# Side-chain changes in a nanobody designed against RsfS

The target was the ribosomal silencing factor RsfS from Micrococcaceae.

Target sequence: MAITELVLSELRTAASAAADKLATNIVGLDVGERLGITDAFLVCSAPSERQIGAIVDEVERQLKEQHDSSPLRREGRGSGTWVLLDYGHMVVHVQHEEERAVYGLDRLYADVAKVDLQLPAEQ

Starting nanobody, numbered sequentially along the chain: QVQLQESGGGLVQAGGSLRLSCAASGSITKYFILTWYRQAPGKQREWVATMRGESDIDYASSVEGRFTLSRDNAKNTVYLQMNSLKPEDTAVYYCNLFYLIRDYWGQGTQVTVSS

All structures and binding outcomes described here were computed rather than measured.

## Trial 1

Glutamine in place of Phe98, in the binder's CDR3, ranked worse than the starting design, which remained the reference. The phenyl ring had rested against target Trp82, Leu84 and His93. Glutamine lay against target Tyr103 instead, the binder shifted, and its Asp56 lost a salt bridge to target Arg107. A polar amide probably suited this largely nonpolar patch poorly.

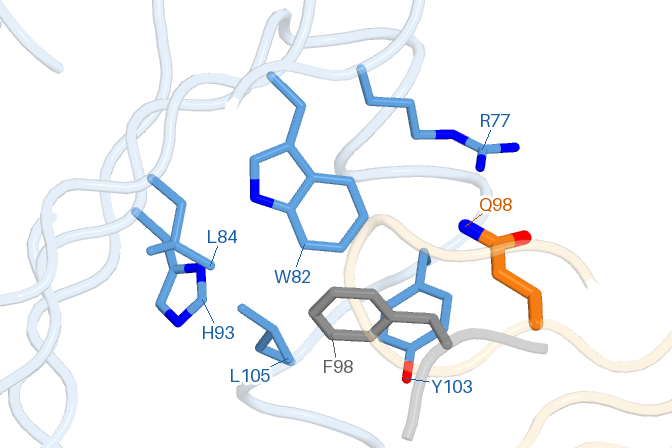
Glutamine (orange) in place of Phe98 (gray), with target residues including Trp82, Leu84, His93 and Tyr103 (blue). Throughout, dashed lines are the polar contacts of just the one model drawn; some don't hold up in repeat predictions, and the text doesn't count them.

## Trial 2

Tyrosine in place of Ile33, in CDR1, was predicted to impair binding severely. Isoleucine had nestled against target Tyr103, Leu105 and Leu108, whereas the variant could not be placed reliably on the target. The aromatic ring may have been too large for this space.

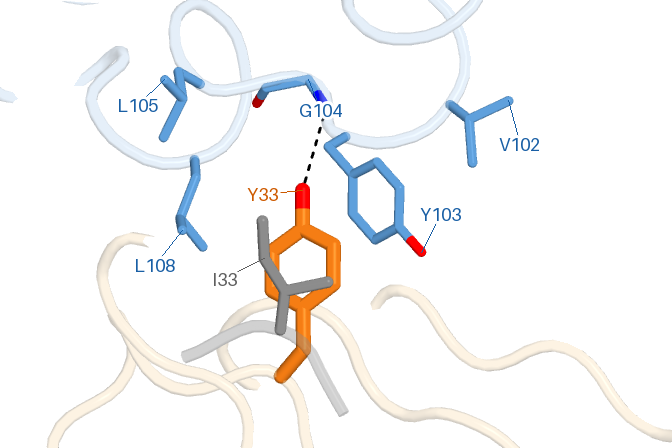
Tyrosine in place of Ile33, with target Tyr103, Leu105 and Leu108.

## Trial 3

Valine in place of Thr50, in CDR2, gave a better predicted binder and became the reference. Threonine had made no consistent target contact, but valine packed against target Val102, and binder Arg52 gained a hydrogen bond to the backbone of target Ala101. Exchanging a hydroxyl for a methyl preserved the branched shape while probably offering a better match to a hydrophobic neighbor.

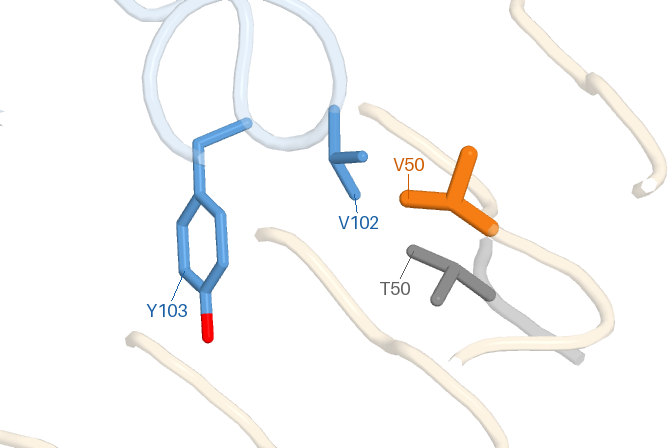
Valine in place of Thr50, with target Val102 and Tyr103.

## Trial 4

Valine in place of Ile33, in CDR1, was computed to be favorable and was carried forward. The shorter side chain kept its contact with target Tyr103 but no longer reached Leu105 or Leu108. Lost contacts alone did not explain the gain, although the result with tyrosine also suggested limited room here.

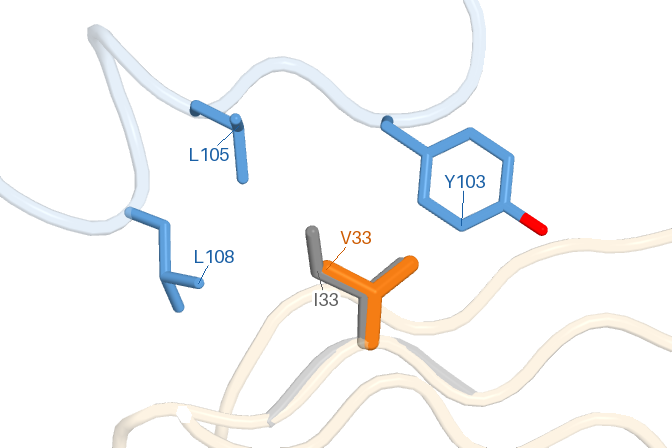
Valine in place of Ile33, with target Tyr103, Leu105 and Leu108.

## Trial 5

With tryptophan in place of Arg52, in CDR2, the design ranked far worse than the reference. Despite lying near the positive charge of target Arg107, the arginine had donated hydrogen bonds to the target backbone at Ala101 and Val102. Tryptophan only grazed that region, and binder Phe98 lost contact with target His93. The rigid indole presumably could not reproduce the reach and bonding geometry of arginine.

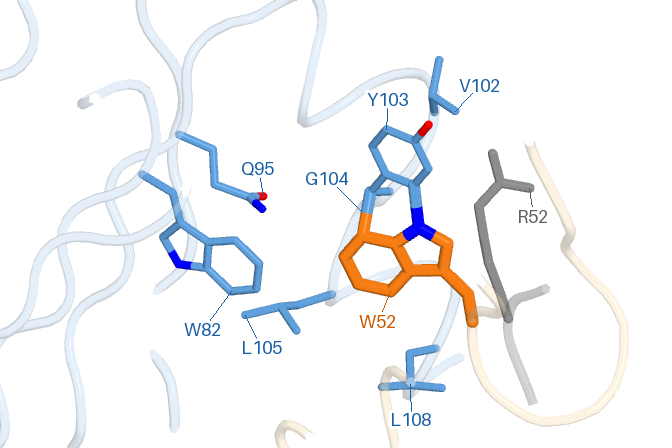
Tryptophan in place of Arg52, with target Val102, Tyr103, Gly104 and Leu108.

## Trial 6

Arginine in place of Asp103, in CDR3, was predicted to stabilize the complex, and this design became the reference. The aspartate's salt bridge to target Arg77 gave way to one between the new arginine and target Glu75. The arginine also lay against target Glu75 and Trp82 and hydrogen-bonded to their backbones, while binder Phe98 exchanged target Leu84 for Phe41 and Leu105. The longer side chain apparently combined charge pairing with packing beyond the reach of aspartate.

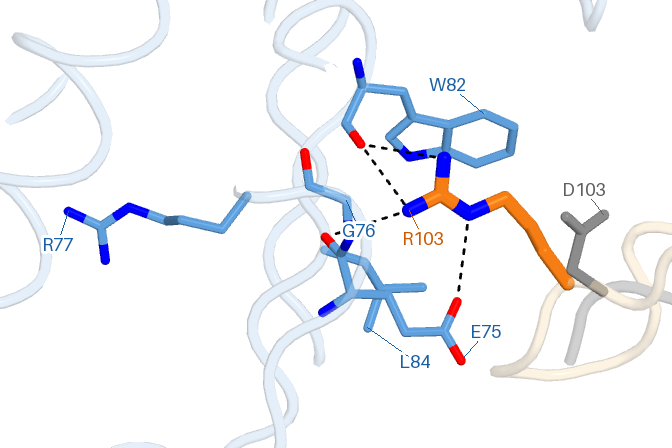
Arginine in place of Asp103, with target Glu75, Arg77 and Trp82.

## Trial 7

Two CDR1 changes, leucine in place of Lys30 and phenylalanine in place of Tyr31, together gave a poorer predicted binder. The lysine's salt bridge to target Asp111 disappeared, and leucine found no lasting partner. Tyrosine had hydrogen-bonded to target Arg34 and Asp111 and also touched Leu35 and Tyr109, whereas phenylalanine kept only packing against Arg34. Removing polar groups beside this charged patch was the likely cost, but the effects of the two changes could not be separated.

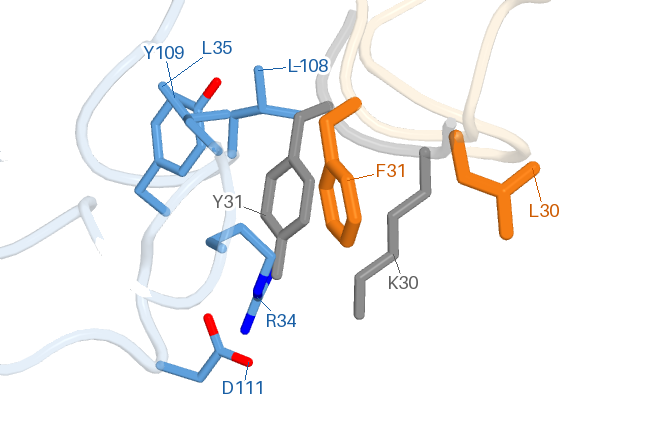
Leucine in place of Lys30 and phenylalanine in place of Tyr31, with target Arg34, Leu35, Tyr109 and Asp111.

## Trial 8

Serine in place of Leu100, in CDR3, left predicted binding essentially unchanged and was not kept. Both side chains merely brushed target Leu35, Ile37 and Phe41, suggesting that leucine's hydrophobic bulk contributed little. A faint contact with target Tyr109 was lost, as was the salt bridge from binder Lys30 to target Asp111, without an evident net penalty.

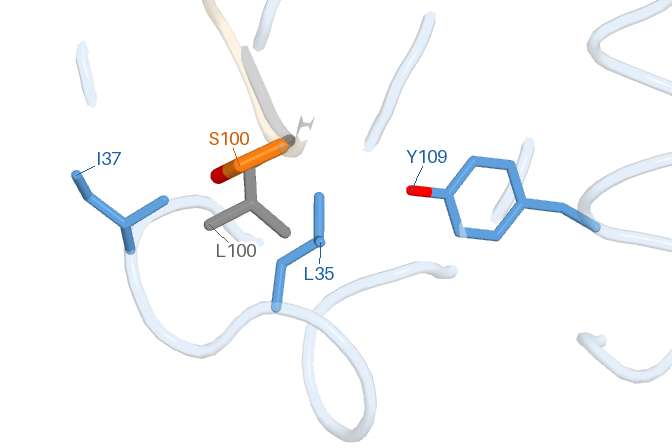
Serine in place of Leu100, with target Leu35, Ile37 and Tyr109.

## Trial 9

Leucine in place of Phe32, in CDR1, was computed to be unfavorable. Either residue made only glancing contact with target Leu108, so the contacts did not account for the difference.

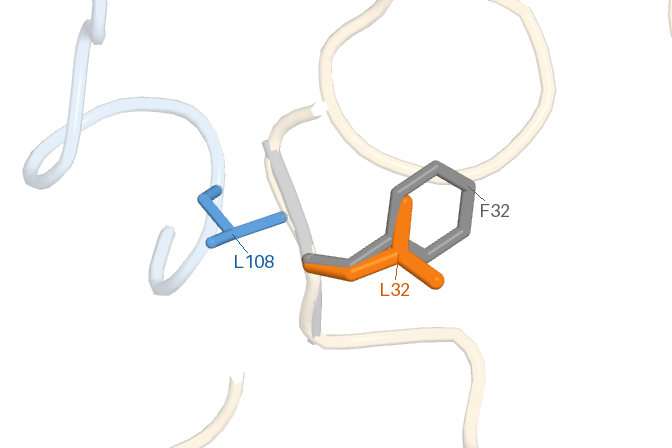
Leucine in place of Phe32, with target Leu108.

## Trial 10

Leucine in place of Val33 in CDR1, combined with tyrosine in place of Arg52 in CDR2, was predicted to destabilize the complex greatly. In the reference, the valine had met target Tyr103 and the arginine had bonded to the target backbone at Ala101 and Val102. No dependable bound arrangement emerged for the variant. Crowding at position 33 and loss of the arginine's hydrogen bonds were both plausible from earlier trials, but neither could be singled out.

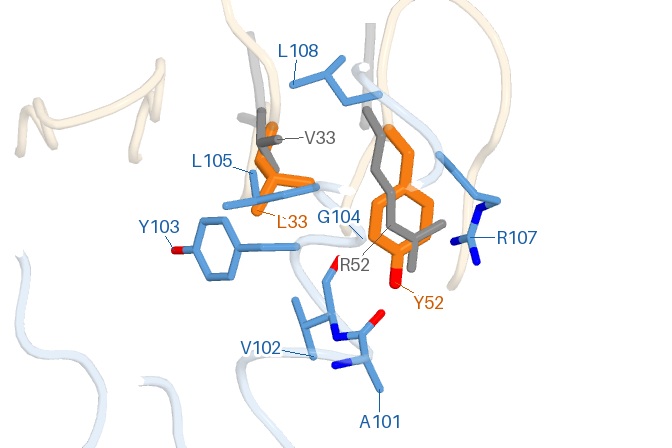
Leucine in place of Val33 and tyrosine in place of Arg52, superimposed on the reference pose, with target Ala101, Val102, Tyr103 and Arg107.

## Trial 11

The design with serine in place of Gly53, in CDR2, ranked worse. Glycine had lightly touched target Leu108; serine made no persistent contact, and binder Tyr31 stopped packing against target Asp111. The loop may have needed glycine's backbone freedom, although the contacts did not establish this.

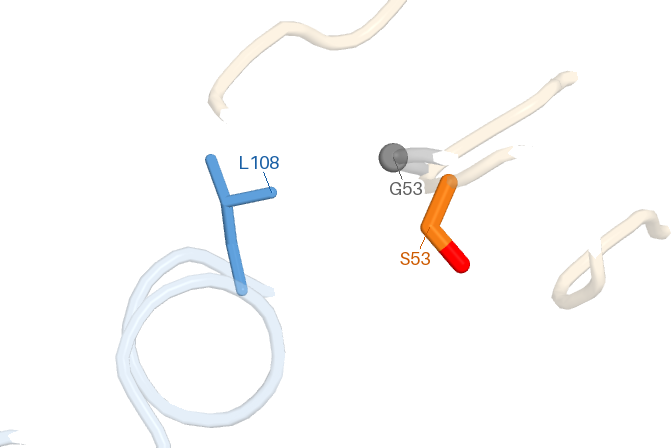
Serine in place of Gly53, with target Leu108.

## Trial 12

Histidine in place of Arg102, in CDR3, ranked about level with the reference, so arginine was retained. Histidine preserved the packing against target Arg73 while removing the close approach of like charges. That repulsion therefore seemed to have cost little.

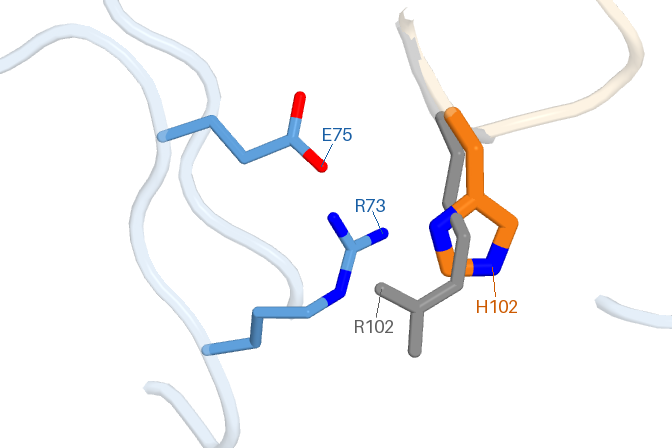
Histidine in place of Arg102, with target Arg73 and Glu75.

## Trial 13

Aspartate in place of Tyr31 and arginine in place of Phe32, both in CDR1, were together predicted to improve binding and entered the reference. Aspartate replaced the tyrosine's hydrogen bonds to target Arg34 and Asp111 with a salt bridge to Arg34, while still lying against target Arg34, Leu35 and Tyr109. The new arginine, like phenylalanine, only skimmed target Leu108, and binder Lys30 lost its salt bridge to target Asp111. The new charge pair was a plausible source of the gain, but neither change was tested alone.

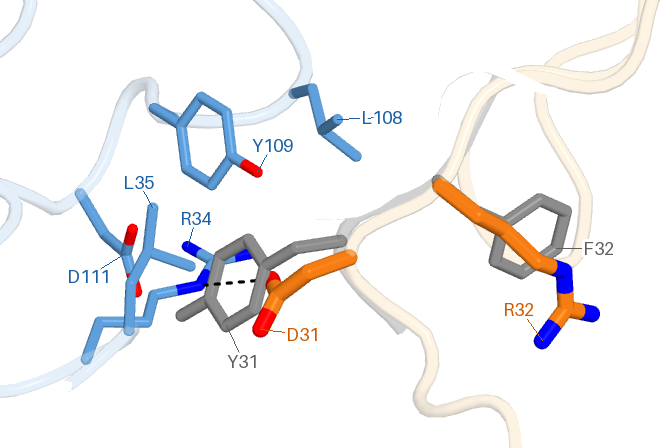
Aspartate in place of Tyr31 and arginine in place of Phe32, with target Arg34, Leu35, Leu108, Tyr109 and Asp111.

## Trial 14

Leucine in place of Asp56 in CDR2, with tyrosine in place of Arg103 in CDR3, produced a much poorer predicted binder. The aspartate's salt bridge to target Arg107 and the arginine's to target Glu75 were both lost. Tyrosine still packed against target Glu75 and Trp82, reached Leu84 and made backbone hydrogen bonds. Elsewhere, binder Arg102 paired with target Glu75 and binder Trp47 packed against target Glu98. These gains apparently could not replace the original charge pairs, though the share due to each change was unknown.

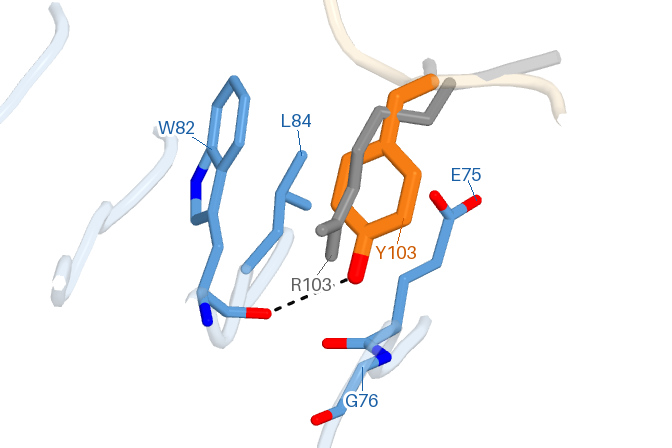
Tyrosine in place of Arg103, with target Glu75, Gly76, Trp82 and Leu84.

## Trial 15

Leucine in place of Phe98, in CDR3, was predicted to impair binding. Leucine maintained the contacts with target Trp82, Tyr103 and Leu105 but lost those with Phe41 and His93. Taken with the glutamine result, this suggested that the aromatic-rich patch required the size and flat face of a ring as well as hydrophobicity.

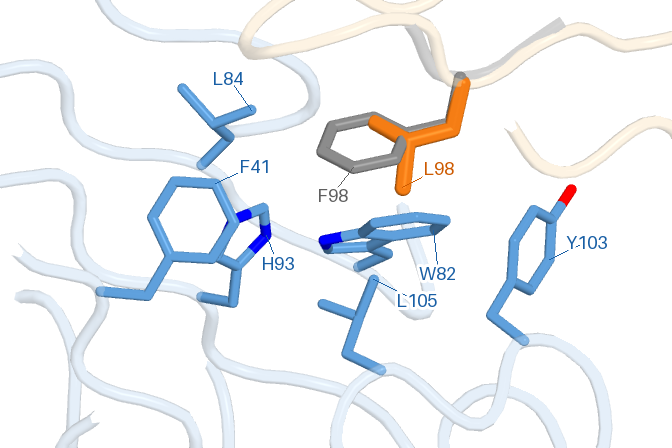
Leucine in place of Phe98, with target Phe41, Trp82, His93, Tyr103 and Leu105.

## Trial 16

Tryptophan in place of Arg32, in CDR1, was computed to be highly unfavorable. Both residues had only marginal contact with target Leu108, which left the large decline unexplained.

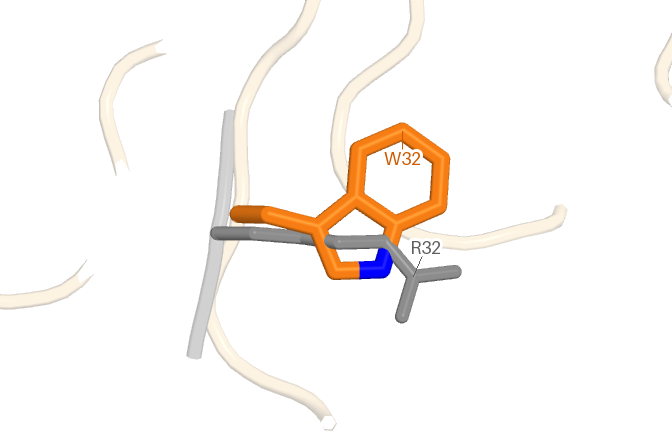
Tryptophan in place of Arg32, with no target residue near enough to be drawn.

## Final design and predicted preferences of the target

The best design was the reference established in trial 13, which ranked far better than the start and had a confidently predicted interface. It carried aspartate in place of Tyr31, arginine in place of Phe32, valine in place of both Ile33 and Thr50, and arginine in place of Asp103.

Final sequence: QVQLQESGGGLVQAGGSLRLSCAASGSITKDRVLTWYRQAPGKQREWVAVMRGESDIDYASSVEGRFTLSRDNAKNTVYLQMNSLKPEDTAVYYCNLFYLIRRYWGQGTQVTVSS

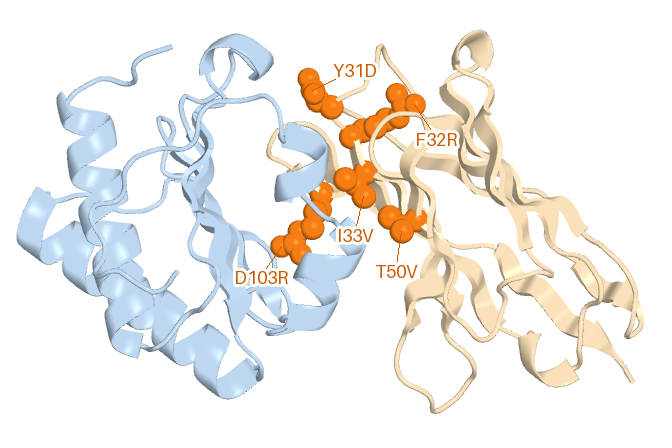
The final complex, with the target in pale blue, the binder in pale orange and side chains that differ from the start as orange spheres.

The predictions favored a closely fitted nonpolar center: a phenyl ring at binder position 98 against target Phe41, Trp82, His93, Tyr103 and Leu105, and small branched side chains at positions 33 and 50 against target Tyr103 and Val102, respectively. Several residues that were never varied also contributed contacts. Binder Ile101 rested on target Ile37, Thr38, Phe41 and Val91, binder Trp47 met target Glu98 and Val102, and binder Thr35, Tyr37 and Asn96 hydrogen-bonded to target Tyr103.

Around this center, the predictions favored arginine at binder position 52 for bonding to the target backbone and arginine at 103 for target Glu75. Aspartates at binder positions 31 and 56, facing target Arg34 and Arg107, were supported only by paired changes. Binder positions 100 and 102 tolerated the substitutions tried.

The predictions argued against glutamine or leucine at binder position 98, added bulk at 33, aromatic residues at 52 and serine in place of Gly53. They also disfavored leucine and tryptophan at position 32, even though that position scarcely met the target.